The target is small ribosomal subunit protein uS9, a component of the machinery that translates mRNA. The site is a mostly helical surface with adjoining loops, and the binder is an antibody Fv.

Target sequence: MAISYQLKSPAFRGLGRRKSSVARVILLKGSGKFTINKREAKEYLKSDIYIKDALQPFDLTQTNNTFDIRVTVRGGGLAGQAGAIRLGIARALLEISADYRSVLKEAKMLTRNTKVKERKKPGLRKARKARQFSKR

Starting Fv: VH: EVQLVESGGGVVQPGRSLRLSCAASEFSSDYSRLHWVRQAPGKGLEWVALIHQKFGLKYYADSVKGRFTISRDNSKNTLYLQMNSLRAEDTAVYYCARQRMGFYGLGKASAVWGQGTTVTVSS VL: EIVMTQSPAFMSATPGDKVNISCKASQDILNRLNWYQQKPGEAAIFIIQEANKLAPGISPRFSGSGYGTDFTLTINNIESEDAAYYFCLQRSPKPYTFGGGTKVEIK

Predicted complex (target, then binder):
Amino acid sequence: MAISYQLKSPAFRGLGRRKSSVARVILLKGSGKFTINKREAKEYLKSDIYIKDALQPFDLTQTNNTFDIRVTVRGGGLAGQAGAIRLGIARALLEISADYRSVLKEAKMLTRNTKVKERKKPGLRKARKARQFSKR
Amino acid sequence: EVQLVESGGGVVQPGRSLRLSCAASEFSSDYSRLHWVRQAPGKGLEWVALIHQKFGLKYYADSVKGRFTISRDNSKNTLYLQMNSLRAEDTAVYYCARQRMGFYGLGKASAVWGQGTTVTVSS
Amino acid sequence: EIVMTQSPAFMSATPGDKVNISCKASQDILNRLNWYQQKPGEAAIFIIQEANKLAPGISPRFSGSGYGTDFTLTINNIESEDAAYYFCLQRSPKPYTFGGGTKVEIK
Repeated sequence: MAISYQLKSPAFRGLGRRKSSVARVILLKGSGKFTINKREAKEYLKSDIYIKDALQPFDLTQTNNTFDIRVTVRGGGLAGQAGAIRLGIARALLEISADYRSVLKEAKMLTRNTKVKERKKPGLRKARKARQFSKR
Repeated sequence: EVQLVESGGGVVQPGRSLRLSCAASEFSSDYSRLHWVRQAPGKGLEWVALIHQKFGLKYYADSVKGRFTISRDNSKNTLYLQMNSLRAEDTAVYYCARQRMGFYGLGKASAVWGQGTTVTVSS
Repeated sequence: EIVMTQSPAFMSATPGDKVNISCKASQDILNRLNWYQQKPGEAAIFIIQEANKLAPGISPRFSGSGYGTDFTLTINNIESEDAAYYFCLQRSPKPYTFGGGTKVEIK
């Protein structure tokens, strides 16, 4: 477990989990710098899709670019890590204002899972499974 | 640059309904918020309603809550305002607006307004 | 609802002046404040977002400052084309609210 950072201004913290990914998020007053594991977030996540996913809580609370975002994340793949970061950001935003809870909850930003369709079961009713596919 | 065109304004009696439309040249569902804003003759701007384009979350000013309904049809690139139980104080030019937030190197922040449509509520 | 108190309601300026317009929020809104300019007979245009970020295509003579509850729009070296109404808007997840506006005239 990482030691709490020494910060010059108020900091807001959130822990997020998604599958095997764990993200520790710190929000600092700033101008929207976004670092993950000491790297620039775009360099780390590689894809705009993952960055957009992680930053959704800011859009919902209309706090885009209000904070610098510092993340330590471990485990899982980049998609899972983006989801863990998203949950960590949502929880950190709740430390700022309880008013954010309703919008974040309604958009399902405070729960780790939307129940995804279970994977196709091999060897069962092949014809019926052919018309179903999962998307990630 | 997106362009927005409002329509549906007119003169109506108090207690009646109108539906405003706002046609957009494109509708992105990500990170866009769609607004209705009004300006009464000789007055300042008053925010009326907002819908989050992706999540469909709706917010209303207290002055219109319960009477107005904001909605959108993303397949038609159209924002709507259903105005019921109209009152004289609803008389205004109604603007639609699209707000996008720039994200950490993703896209540019923008706020685009239409030219407005006039609603007059008069007996 | 968050009340935005904007002052002054009216001002007259001479070309070249530095002009400050104040906007105060009834509760902490962080940096969630935009500034808009509206010229007579026109739709409003976006000039400042997030309290201090200049919109694309807007003259760098415009600047914004503030955080929390107290915000200022500054127009340096004001020009005749800057005559307009100026509005602040808070953009919290609560209903958005505008300030009452400041009419700026150039003499």

Residues are numbered sequentially along each chain, not by an antibody scheme. H: and L: mark the heavy and light chains, and unprefixed residues belong to the target. The heavy chain starts out against the helical stretch from Asp48 to Leu60, both chains meet the Gln62 to Thr66 loop, and the interface extends to the helix bearing Tyr100 and Ala107.

All structures and binding changes here come from computational predictions, not measurements. Each round is built on and compared with the parent sequence, the best design up to that point.

Round 1 combines H:Y59R with L:P93Y and ranks worse. In the parent sequence, H:Tyr59 in CDR-H2 only grazes Val103, while L:Pro93 in CDR-L3 rests against Tyr100. The variant has no reliable pose, so its contacts cannot be read. Replacing a compact, rigid proline with a large ring may disturb the loop, but the arginine could equally be responsible.

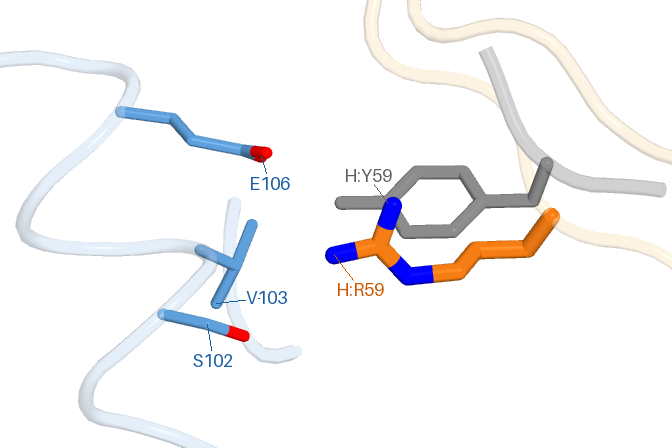
H:Y59R near Ser102, Val103 and Glu106, with the old side chain in gray, the new one in orange and target residues in blue. Each close-up shows one of several predicted models, with close polar atoms joined by dashes; a bond that most other predictions lack is treated as absent in the text.

Round 2 tries L:L30V in CDR-L1, and predicted binding is essentially unchanged. Valine packs on Thr66 as leucine does, and H:Tyr104 picks up a contact with Ala41. A smaller aliphatic side chain seems sufficient here but offers no advantage, so leucine stays.

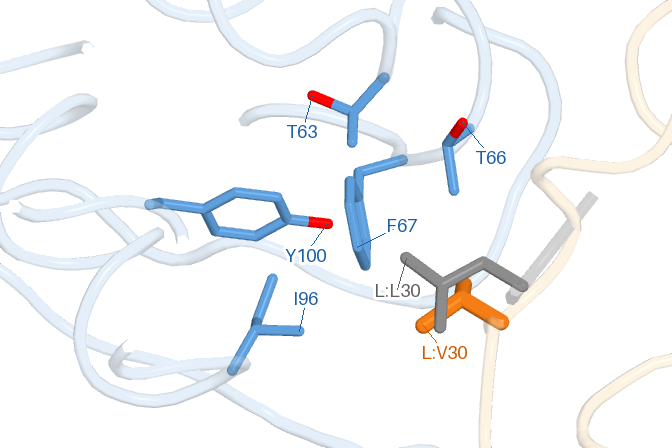
L:L30V beside Thr63, Thr66 and Phe67.

With H:L50F and L:Y96T in round 3, predicted affinity is lower. H:Leu50 in CDR-H2 has no lasting contact with the target, whereas L:Tyr96 in CDR-L3 packs on Gln62 and hydrogen-bonds to it. Threonine probably cannot reach as far, and phenylalanine may crowd its neighbors, but the pose is too uncertain to confirm either idea.

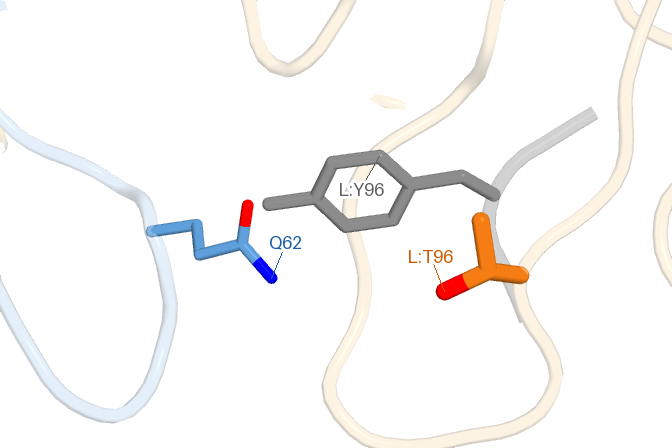
L:Y96T and the target's Gln62.

Round 4 brings together H:H52V, H:Y59F and H:M101N, and the design ranks far worse. In the parent sequence, H:His52 hydrogen-bonds to Asp59, H:Tyr59 brushes Val103, and H:Met101 in CDR-H3 lies against Asn64. Valine's side chain cannot make that hydrogen bond, which is one possible cause. With no dependable pose, the loss cannot be assigned to any single change.

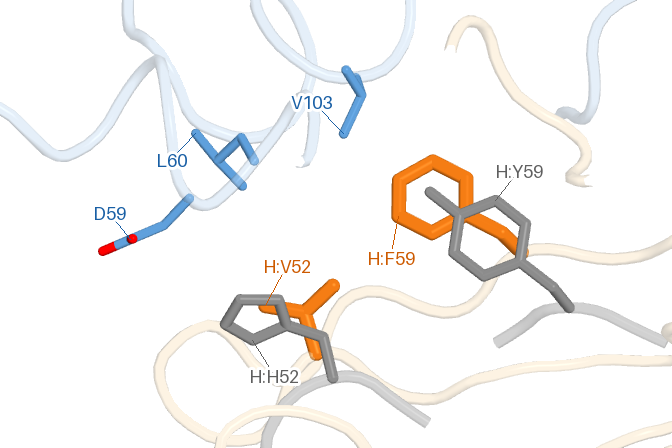
H:H52V and H:Y59F with Asp59, Leu60 and Val103.

In round 5, H:Y104I, L:E50D and L:R91N together reduce predicted binding. H:Tyr104 in CDR-H3 lies along Gly32, Lys33 and Phe34 and hydrogen-bonds to the Phe34 backbone. Isoleucine instead sits on Gln62, Thr63 and Asn64 in a shifted pose. The shorter L:Asp50 loses glutamate's hydrogen bond to Asn65, and L:Asn91, like the arginine, makes only glancing contact.

H:Gly102 gains a backbone hydrogen bond to Asp59, but H:Tyr31 comes away from Lys52 and Asp59. The longer side chains may collectively help hold the Fv in position.

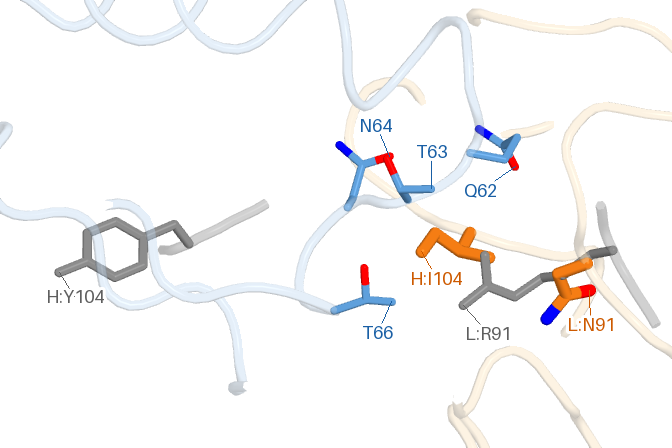
H:Y104I and L:R91N near Gln62, Thr63, Asn64 and Thr66, with the old binder superposed on the new pose.

Round 6 makes the single change H:F55K, which ranks worse. H:Phe55 in CDR-H2 covers a hydrophobic patch formed by Leu60, Ala107 and Met109. The lysine variant cannot be placed with confidence, but a flexible, charged side chain is likely a poor substitute for a ring on this nonpolar surface.

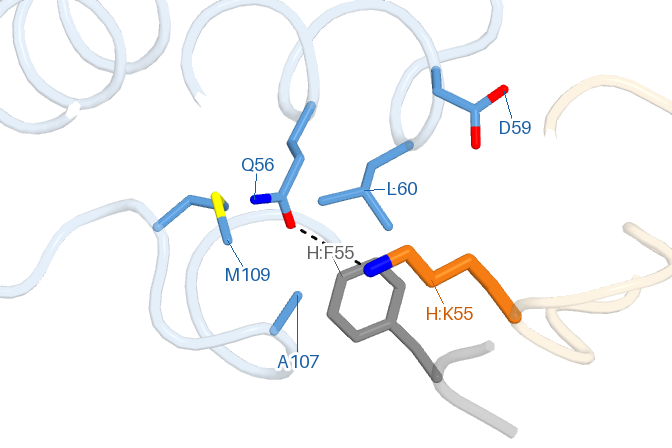
H:F55K with Gln56, Leu60, Ala107 and Met109.

Round 7 introduces H:G102S in CDR-H3, and predicted affinity is higher. Glycine's backbone hydrogen-bonds to Asn65, while serine's bonds to Asn64. H:Tyr104 gains packing on Asn65, and L:Asn31 stops packing on Thr66. Since the bond still comes from the backbone, the benefit may lie in serine restricting a flexible loop. This design becomes the parent sequence.

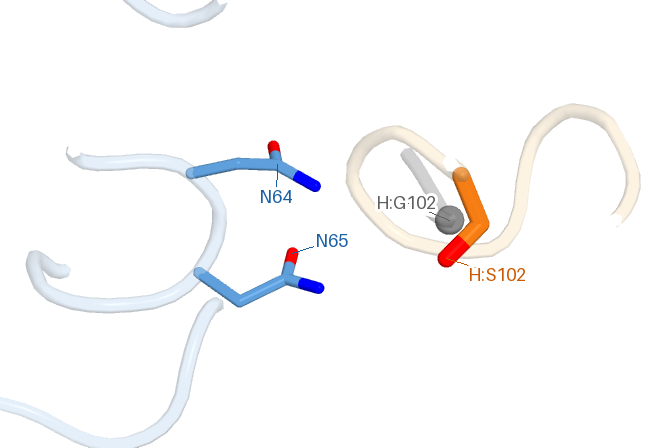
H:G102S next to Asn64 and Asn65.

Predicted binding for the round 8 pair, H:Y31F and L:Q49S, is improved. H:Phe31 in CDR-H1 keeps tyrosine's packing on Lys52 and Asp59, but gives up the Gln56 contact and the hydrogen bond to the Lys52 backbone. Neither residue at framework position L:49 steadily touches the target, and L:Asn31 loses its hydrogen bond to Thr66. The hydroxyl at H:31 appears dispensable, though the contacts do not explain the gain. Both changes are carried forward.

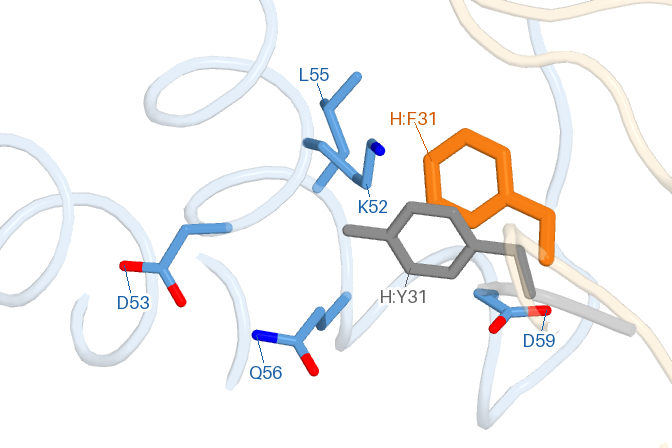
H:Y31F against Lys52, Leu55, Gln56 and Asp59.

Round 9 tests H:R33Y in CDR-H1 and ranks worse. Tyrosine preserves the hydrogen bond to the Asp59 backbone and the packing on Gln62, but it can only lean on the Asp59 side chain where arginine forms a salt bridge. L:Asn31 regains its bond to Thr66, while H:Met101 leaves Gln62. Losing the charge pair is a plausible cost in this parent sequence.

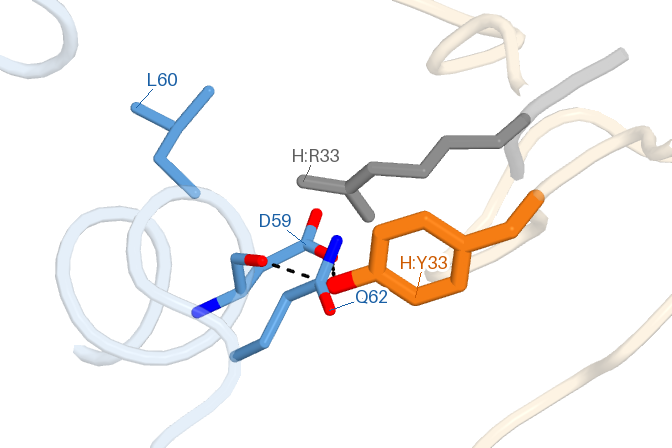
H:R33Y with Asp59, Leu60 and Gln62.

Round 10 pairs H:F55Y with L:Y96W, and predicted affinity is much lower. H:Tyr55 adds a hydrogen bond to Gln56 and still packs on Gln56 and Leu60, but loses phenylalanine's contacts with Ala107 and Met109. L:Trp96 packs on and hydrogen-bonds to Gln62, as tyrosine does. Elsewhere, the bonds from H:Lys54 to Gln56 and from L:Glu50 to Asn64 disappear. Uncovering part of the hydrophobic patch may contribute to the drop.

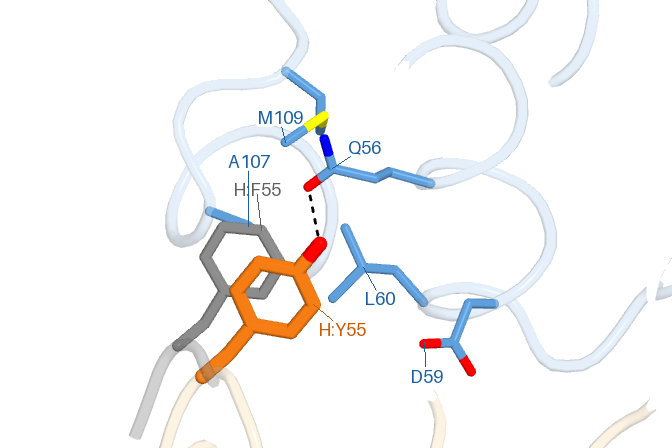
H:F55Y among Gln56, Asp59, Leu60, Ala107 and Met109.

Round 11 applies H:F55Y, L:P95S and L:Y96W, and the design ranks better than the parent sequence. H:Tyr55 now hydrogen-bonds to Gln56 while keeping the ring on Leu60, Ala107 and Met109. L:Trp96 loses the Gln62 contacts, and neither proline nor serine at L:95 engages the target. H:Leu57 reaches Ala107, H:Tyr59 bonds to Glu106, and H:Tyr104 bonds to Glu40 while leaving Gly32 and Leu55. H:Arg33 loses its salt bridge to Asp59.

L:P95S is the only difference from round 10, so it accounts for the reversal in this combination. Removing the proline may let CDR-L3 accommodate tryptophan and allow the heavy chain to settle more favorably. All three changes enter the parent sequence.

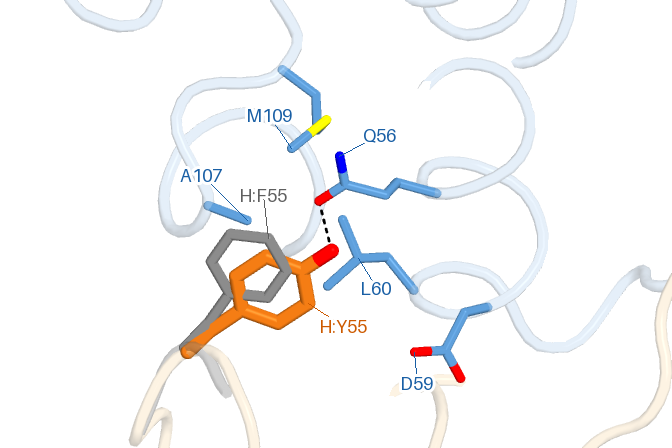
H:F55Y with Gln56, Leu60, Ala107 and Met109.

H:Y59N, in round 12, lowers predicted affinity. Tyrosine hydrogen-bonds to Glu106 in the parent sequence, whereas asparagine makes no sustained contact, and the H:Lys54 bond to Gln56 also goes. Asparagine can donate hydrogen bonds but is probably too short to span this gap.

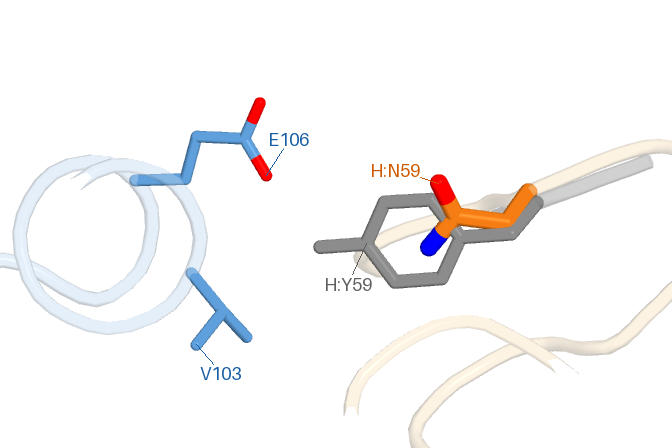
H:Y59N near Val103 and Glu106.

Round 13 changes L:P93D and ranks far worse. Proline nestles against Thr61, Tyr100 and Val103, and aspartate retains only Thr61. H:Tyr104 gains packing on Gly32, Leu55 and Phe58, but H:Lys54, H:Leu57 and H:Met101 lose contact with Gln56, Ala107 and Gln62, respectively. A carboxylate likely suits this largely nonpolar spot poorly, especially with Asp99 nearby, and the loop may also miss proline's rigidity.

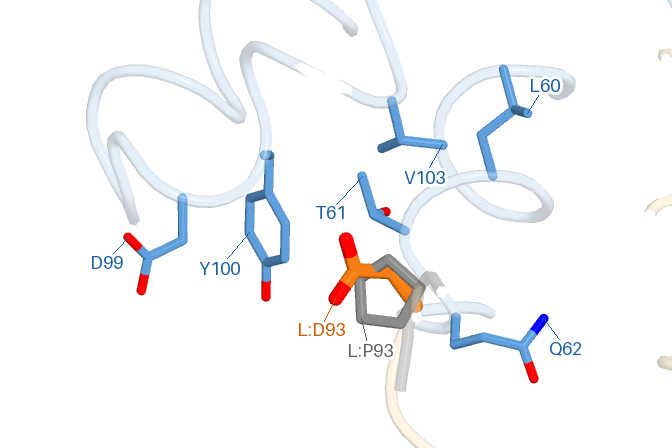
L:P93D with Thr61, Asp99, Tyr100 and Val103.

Round 14 combines H:R33Y with L:R32I, leaving predicted binding about the same. H:Tyr33 keeps the Gln62 packing and the bond to the Asp59 backbone, and trades arginine's bond to the Leu60 backbone for one to the Asp59 side chain. In CDR-L1, isoleucine packs on Thr63 where arginine packs on Gln62. New contacts, including H:Tyr59 on Val103, come with losses such as the H:Gln99 bond to Gln62.

Unlike in round 9, H:Arg33 has no salt bridge to lose, which may explain the tolerance, although L:R32I could also be compensating. Neither change is kept.

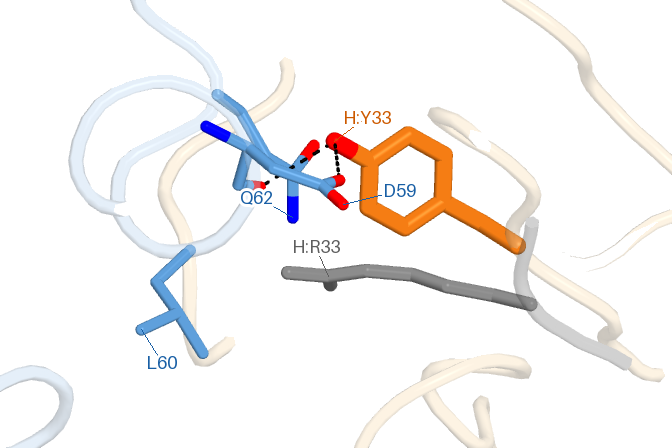
H:R33Y beside Asp59, Leu60 and Gln62.

With H:M101S and L106Y, both in the heavy chain's CDR-H3, round 15 ranks about level with the parent sequence. H:Ser101 only skims Asp59 and Gln62, where methionine packs on Gln62 and Asn64. H:Tyr106 keeps leucine's contacts with Asp48 and Ile51 and exchanges Lys52 for Leu55. H:Tyr104 gains packing on Gly32, Leu55 and Phe58, while H:Ser102 and H:Phe103 let go of Asn64 and H:Lys54 loses Gln56. The extra aromatic packing may offset the looser hold on the loop. The parent sequence stands.

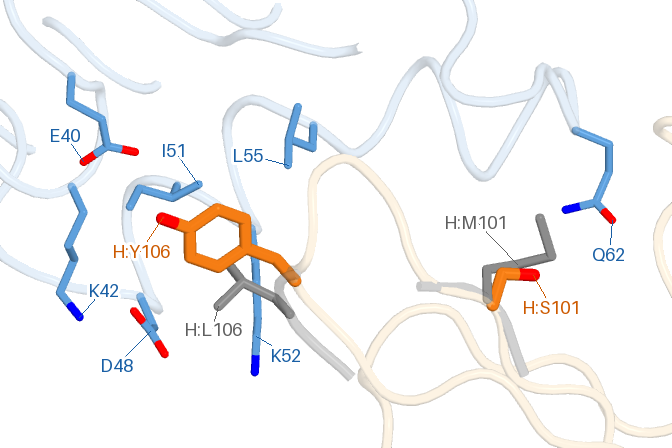
H:L106Y and H:M101S with Asp48, Ile51, Lys52, Leu55 and Gln62.

The best design overall is the one from round 11, carrying H:Y31F, H:F55Y, H:G102S, L:Q49S, L:P95S and L:Y96W. It ranks far better than the starting Fv, and its interface is predicted with confidence.

Final Fv: VH: EVQLVESGGGVVQPGRSLRLSCAASEFSSDFSRLHWVRQAPGKGLEWVALIHQKYGLKYYADSVKGRFTISRDNSKNTLYLQMNSLRAEDTAVYYCARQRMSFYGLGKASAVWGQGTTVTVSS VL: EIVMTQSPAFMSATPGDKVNISCKASQDILNRLNWYQQKPGEAAIFIISEANKLAPGISPRFSGSGYGTDFTLTINNIESEDAAYYFCLQRSPKSWTFGGGTKVEIK

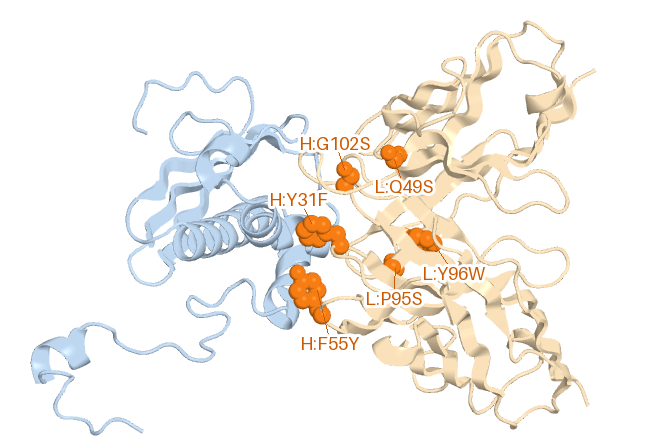
The final complex, with the target in pale blue, the binder in pale orange and side chains that differ from the start as orange spheres.

For this target, the predictions favor covering the nonpolar patches and making hydrogen bonds at their edges. H:55 suits an aromatic ring over Leu60, Ala107 and Met109, with tyrosine also reaching Gln56 when CDR-L3 carries L:Ser95 and L:Trp96. L:93 suits proline against Thr61, Tyr100 and Val103, and H:59 suits a tyrosine long enough to bond to Glu106.

Along the Asp48 to Leu60 stretch, the favored design places hydrophobic side chains at H:31, H:103 and H:106, pairs H:Asp30 with Lys52, and bonds H:Arg33 to the backbone. H:Tyr104 reaches across to Phe34 and Glu40. The Gln62 to Asn65 loop is met by polar partners: the backbone of H:Ser102, along with H:Gln99, L:Glu50 and L:Arg91. These last three and H:Tyr104 are supported by their modelled contacts, without any change that isolates them.

The predictions argue against lysine at H:55, aspartate at L:93, asparagine at H:59, and replacing H:Arg33 while it forms a salt bridge. They also disfavor combining H:Tyr55 and L:Trp96 while L:Pro95 remains, a case where a residue that never steadily touches the target decides how the others fare.